# Shaping an antibody interface against a DUF2116 family Zn-ribbon protein

The site considered here, on a DUF2116 family Zn-ribbon domain-containing protein, poses a problem of mixed chemistry. Its lysines and arginines carry charged tips on long, partly nonpolar stems, and they lie among acidic residues and exposed strand backbone. An antibody Fv must accommodate all of these at once. Every structure and binding effect below is a prediction from scored computer models, not a measurement.

Target sequence: MSTEERTCLECDTPLRGRMDQKFCSDQCRNSYHNRMNSDANKLMRNINNALRKNRRILAELNPDGKARVRRDVLARKGFNFNYYTNIYQTKSGTTYYFCYDQGYIISDEKYFTLVKKEEYID

Starting Fv: VH: EVKLVESGGDLVKPGGSLKLSCAASGFTFSDYDMSWVRQTPDKRLEWVATIDYDGDSTYYPDSVKGRFTISRDNAKNTLYLQIDSLKSEDTAIYFCARLKSMTYFDYWGQGTSVTVSS VL: DIVMTQSPATLSVTPGDRVSLSCRASQTVEDWLHWYQQKSHESPRLLIKFASTLESGIPSRFSGSGSGSDFTLSINSVEPEDVGVYYCQNSKSLLQTFGGGTKLEIK

Predicted structure:
């Protein structure tokens, strides 16, 4: 019975080395591990893209740094209400939601008040 | 160019009714909230009505609530103000104004004059 | 309702003067305060938004300052074309109110 041929886990090329060798090259090792992590990377990219889109929508609707807009306007532009980077609550109970430097307050059932954070990016 | 043209102002008696119109052009009318602001003979400005971009909600000060009705026809690019139970204090020039983000009035029409007199 | 009080009622000046027009709110409006100019036989024109931001196309001699309840419109060198009435407007809520106006005249 012939010895089973050992092959690279990524490209299936026959291996000619130490018995514990799993890849024919550093390139194949990196490709294998990158493929195994791809779902986590996709999730983070999708969330980051949603947050960036949210920021762009808020900035577009708020060139003056303050505005009132309807919830429907945000929704129509594709704003994702599930994603923000942080919140800030005042002592009076007002909750600010931020997508980076662009924020909003839910003013009532229909209107959001848009604000801009003056605190700056490092 | 943004343009707002009011019409329908007249001389009317107390208790009467009047409907004002504002023809809008030079912008996408259905994207903007709109207001009526009046200027009384003493030159004071008073906001009297706001309607949101799709006509879903209207807002009025207490001084005119129940007598004034703002409406819009987005297919005709036209804003309206129905004024009922006219009083002498309703004598004013009525301006159609474009409301930016429910905050300030960035464009105003030339106004239409309403006079309420016995 | 938030009452907006403007002073003086009338201001007579010489071209080149620096002038300041006052607007006071009966309660804080933060910076939800805007300024308009109305020349004779014209409609109001937006000058300043959110207390201090100059509207596009407005000469740089106009500026605004203040927050909370006390606001100032300044003209650093008055020109003859600046004659008119100046109004402040609060938009702290959807119920908006205007000041009584300040008439600017040339001597």
């Amino acid at each position: 019975m012939s010895t089973e041929e050992r092959t690279c886990l990524e490209c299936d090329t026959p291996l000619r080395g130490r018995m514990d060798q799993k890849f024919c090259s550093d390139q194949c090792r990196n490709s294998y591990h990158n493929r195994m992590n791809s779902d986590a990377n996709k999730l983070m990219r999708n969330i980051n893209n949603a947050l960036r889109k949210n920021r762009r929508i808020l900035a577009e609707l708020n060139p003056d740094g303050k505005a009132r807009v309807r919830r429907d306007v945000l929704a129509r532009k594709g704003f994702n209400f599930n994603y923000y980077t942080n919140i800030y609550q005042t002592k009076s109970g007002t909750t600010y939601y931020f997508c980076y430097d662009q924020g909003y307050i839910i003013s009532d059932e229909k209107y959001f008040t848009l604000v801009k954070k003056e605190e700056y990016i490092d | 160019e943004v343009k707002l043209v009011e019409s329908g102002g007249d001389l009317v008696k107390p208790g009467g009714s009047l409907k004002l119109s504002c023809a809008a052009s030079g912008f996408t009318f259905s994207d903007y909230d709109m207001s009526w602001v009046r200027q009384t003979p003493d030159k004071r400005l008073e906001w009297v009505a706001t309607i949101d971009y799709d006509g879903d909600s209207t807002y009025y000060p207490d001084s005119v609530k129940g007598r004034f009705t703002i409406s819009r026809d987005n297919a005709k690019n036209t804003l309206y103000l129905q004024i009922d139970s006219l009083k002498s204090e309703d004598t004013a020039i009525y301006f159609c104004a474009r409301l930016k983000s429910m905050t300030y009035f960035d464009y105003w029409g030339q106004g239409t004059s309403v006079t309420v007199s016995s | 309702d938030i009452v907006m009080t403007q002073s003086p009622a009338t201001l007579s000046v010489t071209p080149g003067d620096r002038v300041s027009l006052s607007c006071r709110a009966s309660q804080t409006v933060e910076d939800w305060l805007h300024w308009y100019q109305q020349k004779s036989h014209e409609s109001p024109r937006l000058l300043i938004k959110f207390a201090s931001t100059l509207e596009s196309g407005i000469p740089s001699r106009f500026s605004g300052s203040g927050s909370g309840s006390d606001f100032t419109l300044s003209i650093n060198s008055v020109e003859p074309e600046d004659v008119g009435v100046y109004y402040c407007q609060n938009s702290k809520s959807l119920l908006q109110t205007f000041g009584g106006g300040t008439k600017l005249e040339i001597k």

Residues are numbered sequentially along each chain, without an antibody numbering scheme. At the outset, heavy-chain CDR-H2 offers aspartates to target R70 and K110, while CDR-H3 and CDR-L3 hydrogen-bond through their backbones to target R68. Light-chain D31 and K49 form salt bridges with target K66 and D64, respectively. Each design modifies the incumbent, the best so far, and is compared with it.

## Heavy-chain Y53->R + S101->N

This design is inferior by the score. Heavy-chain Y53 lay against target R70 and V73 and hydrogen-bonded to R70, whereas arginine finds no lasting partner, plausibly because the patch is already basic. Heavy-chain D54 trades target R70 for R76, and heavy-chain D56 loses its salt bridge to target K110. In CDR-H3, asparagine preserves the serine's contact with target A67 and its backbone bond to R68.

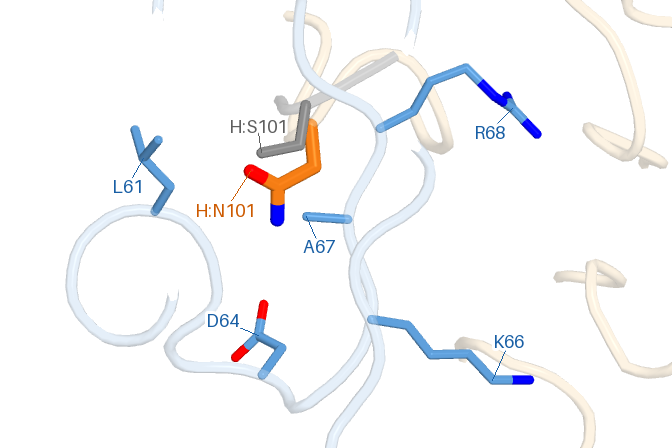
Heavy-chain S101->N near target K66, A67 and R68, with the old side chain gray, the new one orange and target residues blue. Here and below, any dashes link polar atoms that lie close in one sampled model; only those that persist from model to model count as bonds in the text.

## Light-chain D31->W + W32->Y

By the score, the pair is far inferior. In CDR-L1, D31 paired with target K66, and W32 covered target K66, R68 and T113. Removing the charge while shrinking the neighboring ring may undermine this patch, but the variant cannot be placed reliably, so its contacts are unknown.

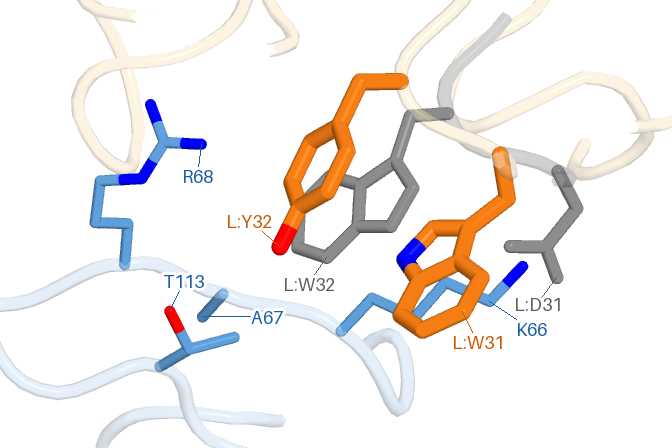
Light-chain D31->W + W32->Y with target K66, A67, R68 and T113.

## Heavy-chain D33->G + light-chain L94->W

These substitutions are superior by the score and enter the incumbent. Light-chain L94, in CDR-L3, only grazed target R68; tryptophan rests against both R68 and Y111, partners well suited to a broad aromatic face. In CDR-H1, glycine gives up the aspartate's marginal contact with target Y111, which now hydrogen-bonds to heavy-chain D52. The added aromatic surface is a likely benefit, although the glycine may also contribute.

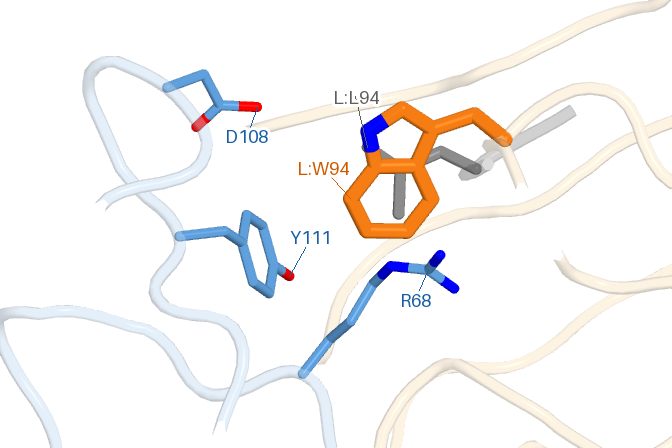
Light-chain L94->W with target R68, D108 and Y111.

## Heavy-chain S101->T + light-chain S91->Y

The result is superior by the score, and both substitutions are carried forward. Each position keeps its backbone hydrogen bond to target R68, and heavy-chain T101 still meets target A67. The gains lie elsewhere: heavy-chain T103 reaches target A67, and heavy-chain D56 forms a salt bridge with target R70. The larger side chains may settle the loops, though their own contacts do not explain the improvement.

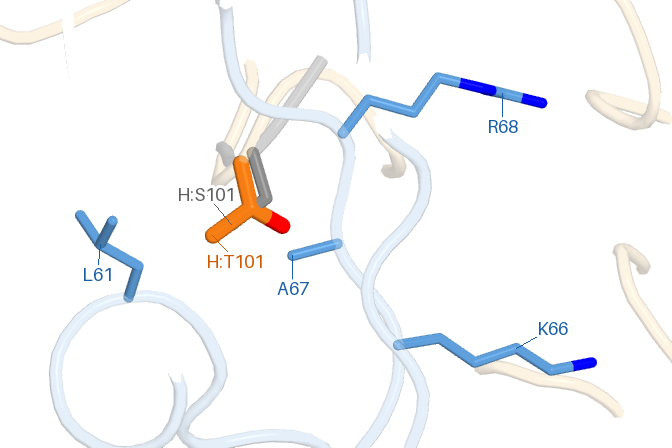
Heavy-chain S101->T with target L61, K66, A67 and R68.

## Heavy-chain Y53->F + light-chain K92->S

This combination, superior by the score, becomes the incumbent. Phenylalanine retains the ring contact with target R70 and V73 but forgoes the hydrogen bonds that tyrosine was making to target D72 and R76. Heavy-chain D54 no longer sits close to the like charge of target D72. Light-chain S92 keeps the backbone bond to target R68 while removing a positive charge near it. Either electrostatic relief could account for the gain.

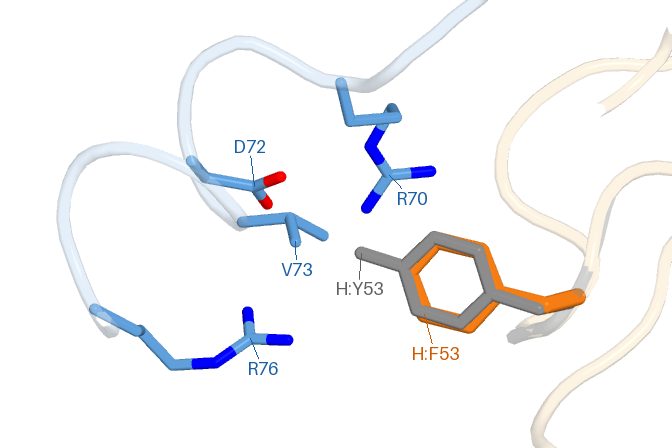
Heavy-chain Y53->F with target R70, D72, V73 and R76.

## Light-chain W32->Y + W94->I

Replacing both tryptophans is far inferior by the score. Light-chain Y32 still meets target K66 and R68 but misses T113, and light-chain I94 maintains neither of the tryptophan's contacts, with target R68 or Y111. Heavy-chain M102 moves against target Y111, apparently a poor exchange for the lost aromatic surface.

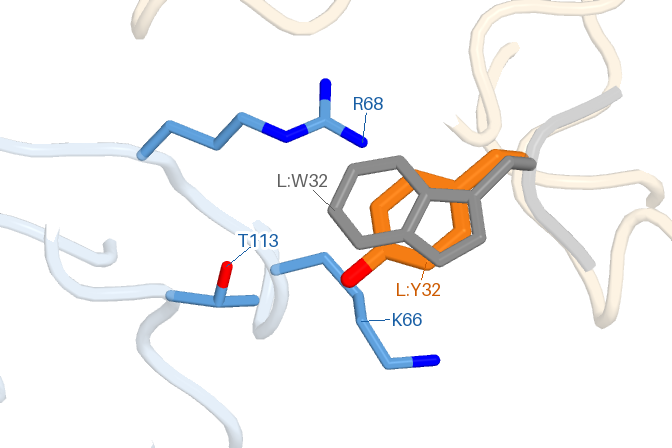
Light-chain W32->Y with target K66, R68 and T113.

## Heavy-chain F53->L + Y59->I

The score finds this design inferior. Leucine keeps the contact with target R70 but loses V73, suggesting that a ring spans the patch better. Isoleucine drops the tyrosine's faint contact with target Y111. Heavy-chain D52 also exchanges its hydrogen bond to target Y111 for a salt bridge with K110, so the cause remains ambiguous.

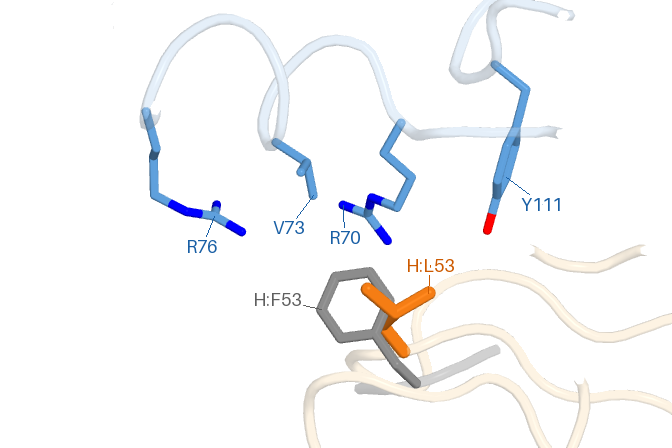
Heavy-chain F53->L with target R70, V73, R76 and Y111.

## Light-chain Y91->S + W94->L

Restoring these starting residues gives a design far inferior by the score. Light-chain S91 keeps the backbone bond to target R68, and L94 still reaches target R68 and Y111, though with a smaller, nonaromatic surface. Heavy-chain T103 leaves target A67, and heavy-chain D54 again approaches target D72. The larger CDR-L3 residues may therefore help position the whole interface.

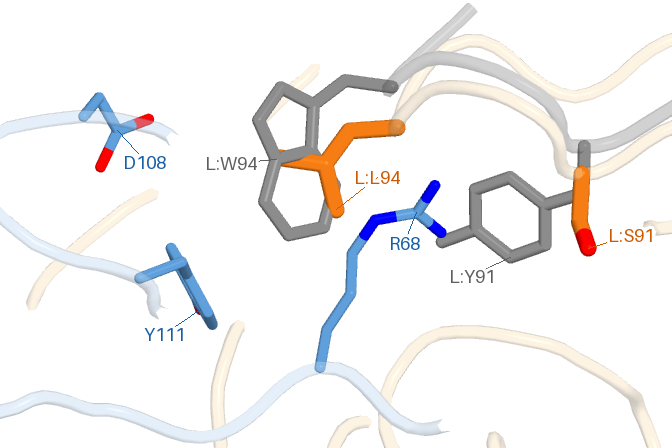
Light-chain Y91->S + W94->L with target R68, D108 and Y111.

## Heavy-chain D56->S + T103->L

This variant proves far inferior by the score. Serine replaces the salt bridges to target R70 and K110 with hydrogen bonds. Leucine extends beyond target A67 to K66 and R68, while light-chain D31 and W32 lose their close fit to those two residues, respectively, and heavy-chain Y104 its fit to target D64. Both lost charge and crowding are plausible causes.

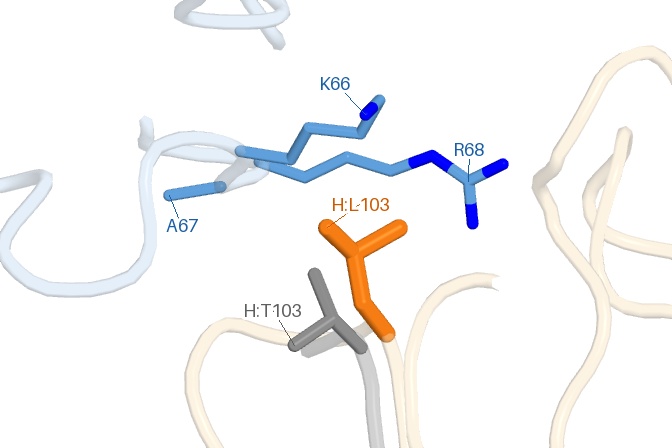
Heavy-chain T103->L with target K66, A67 and R68.

## Heavy-chain T101->H + light-chain W94->I

By the score, this design is far inferior to the incumbent. Histidine preserves the threonine's contacts and adds target P63, but heavy-chain Y104 and light-chain K49 no longer nestle against target D64. Isoleucine loses target Y111 and merely brushes R68. The histidine may displace its neighbors, although the missing tryptophan could suffice to explain the decline.

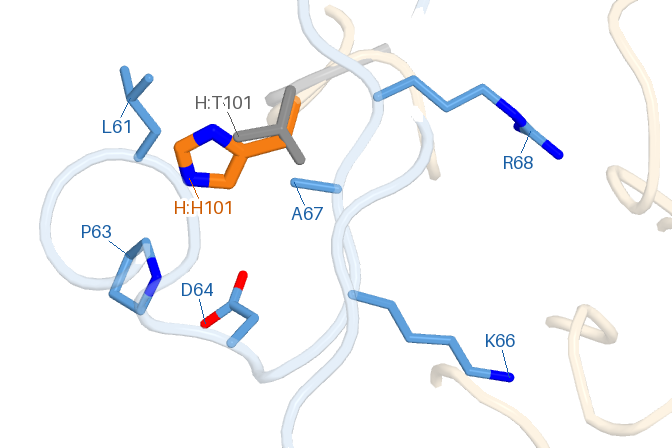
Heavy-chain T101->H with target P63, D64, A67 and R68.

## Light-chain E30->Y + D31->S

The score is essentially unchanged, and the incumbent stays. Light-chain E30 had only a glancing contact with target K66, and tyrosine makes no persistent one. Serine replaces the salt bridge to target K66 with a hydrogen bond, while light-chain W94 gains a hydrogen bond to target D108. A neutral polar partner thus appears adequate for this lysine, at least in this combination.

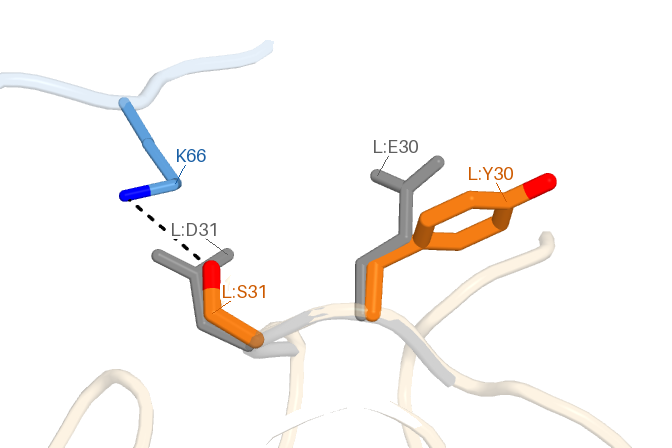
Light-chain E30->Y + D31->S with target K66.

## Heavy-chain F53->Y + light-chain W32->Y

The two tyrosines are inferior by the score. Heavy-chain Y53 keeps target R70 and V73 and adds a hydrogen bond to D72, but heavy-chain D54 returns to the vicinity of that acid. Light-chain Y32 again falls short of target T113. The extra bond seemingly does not offset the repulsion, the reduced coverage, or both.

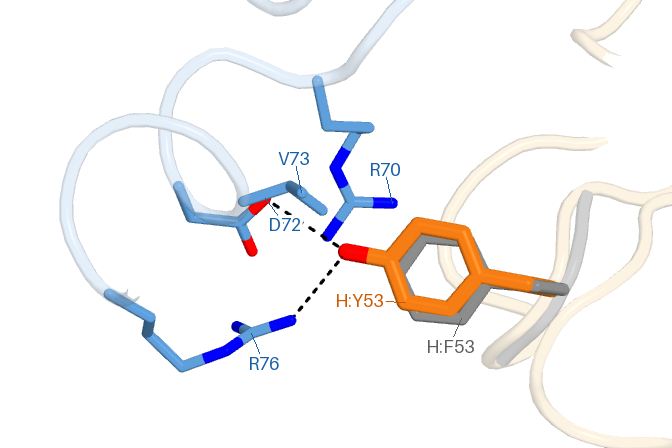
Heavy-chain F53->Y with target R70, D72, V73 and R76.

## Heavy-chain D54->N + T103->F

Here the score shows a far inferior design. Asparagine gives up the salt bridge to target R70, and heavy-chain D56 loses target K110 while nearing D72. Phenylalanine spreads from target A67 over K66, R68 and T113, the surface that light-chain W32 covers. As with leucine at this position, heavy-chain Y104 and light-chain D31 fit less closely, which suggests crowding alongside the lost charge.

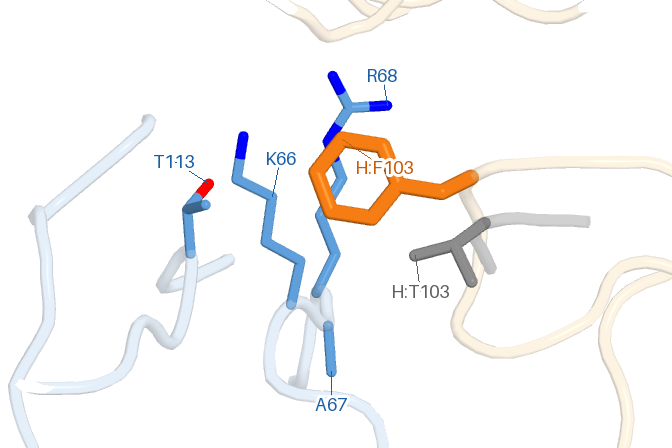
Heavy-chain T103->F with target K66, A67, R68 and T113.

## Heavy-chain T101->D + light-chain W32->Y

This pair is far inferior by the score. No trustworthy binding arrangement emerges, so the explanation is conjectural. Aspartate would put a charge where threonine meets nonpolar target A67, not far from acidic D64, while tyrosine would shrink the ring that covers target K66, R68 and T113.

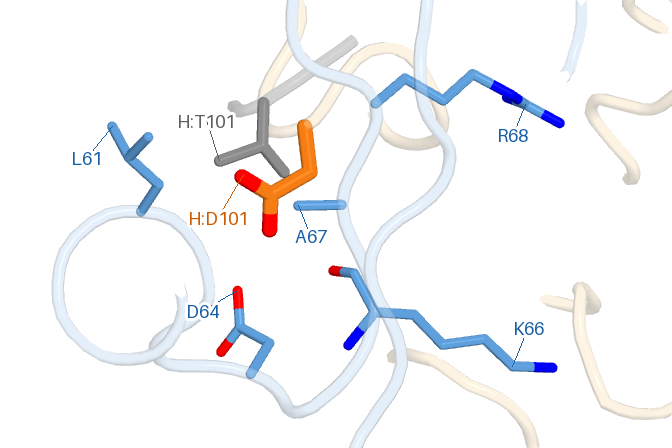
Heavy-chain T101->D, overlaid on the incumbent's pose, with target D64, A67 and R68.

## Heavy-chain Y59->V + light-chain W32->D

The outcome is a design far inferior by the score, again without a dependable placement. Heavy-chain Y59 only skimmed target Y111, so the loss of light-chain W32 is the likelier cause. Aspartate could complement the charges of target K66 and R68, but it cannot cover their stems as an indole ring does.

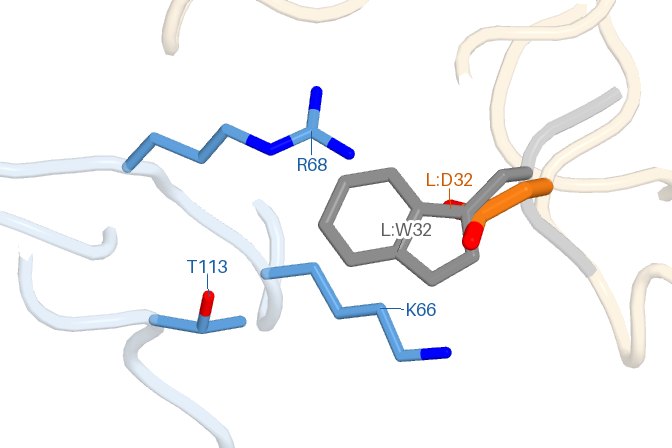
Light-chain W32->D, overlaid on the incumbent's pose, with target K66, R68 and T113.

## The resulting Fv and the preferences of the site

The best design carries heavy-chain D33->G + Y53->F + S101->T and light-chain S91->Y + K92->S + L94->W. It is far superior to the starting Fv by the score, and its interface is modelled with confidence.

Final Fv: VH: EVKLVESGGDLVKPGGSLKLSCAASGFTFSDYGMSWVRQTPDKRLEWVATIDFDGDSTYYPDSVKGRFTISRDNAKNTLYLQIDSLKSEDTAIYFCARLKTMTYFDYWGQGTSVTVSS VL: DIVMTQSPATLSVTPGDRVSLSCRASQTVEDWLHWYQQKSHESPRLLIKFASTLESGIPSRFSGSGSGSDFTLSINSVEPEDVGVYYCQNYSSWLQTFGGGTKLEIK

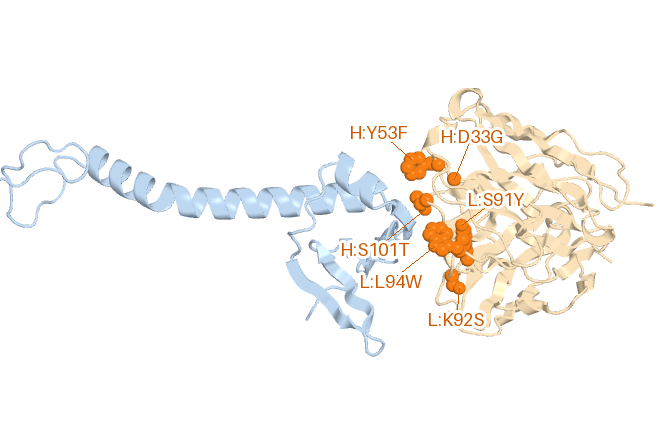
The final complex, with the target pale blue, the Fv pale orange and side chains that differ from the start as orange spheres.

Because substitutions came in pairs, preferences at single positions remain inferences. The predictions favor broad aromatic coverage around target R68: light-chain W32 over target K66, R68 and T113, and light-chain W94 over target R68 and Y111. Every design that replaces either tryptophan is inferior. Target R68 is also held by backbone hydrogen bonds from heavy-chain T101 and M102 and light-chain Y91 and S92.

At target R70 and K110, the predictions favor the acidic cluster of heavy-chain D52, D54 and D56, with heavy-chain F53 against target R70 and V73. Beside target A67 they favor compact, neutral threonines at heavy-chain positions 101 and 103, leaving heavy-chain Y104 and light-chain K49 and F50 to engage target D64. Light-chain positions 30 and 31 appear more tolerant.

The features to avoid, on these predictions, are smaller residues in place of the tryptophans, bulk at heavy-chain 103, bulk or charge at heavy-chain 101, a positive charge at heavy-chain 53, and neutralized CDR-H2 aspartates or their close approach to target D72.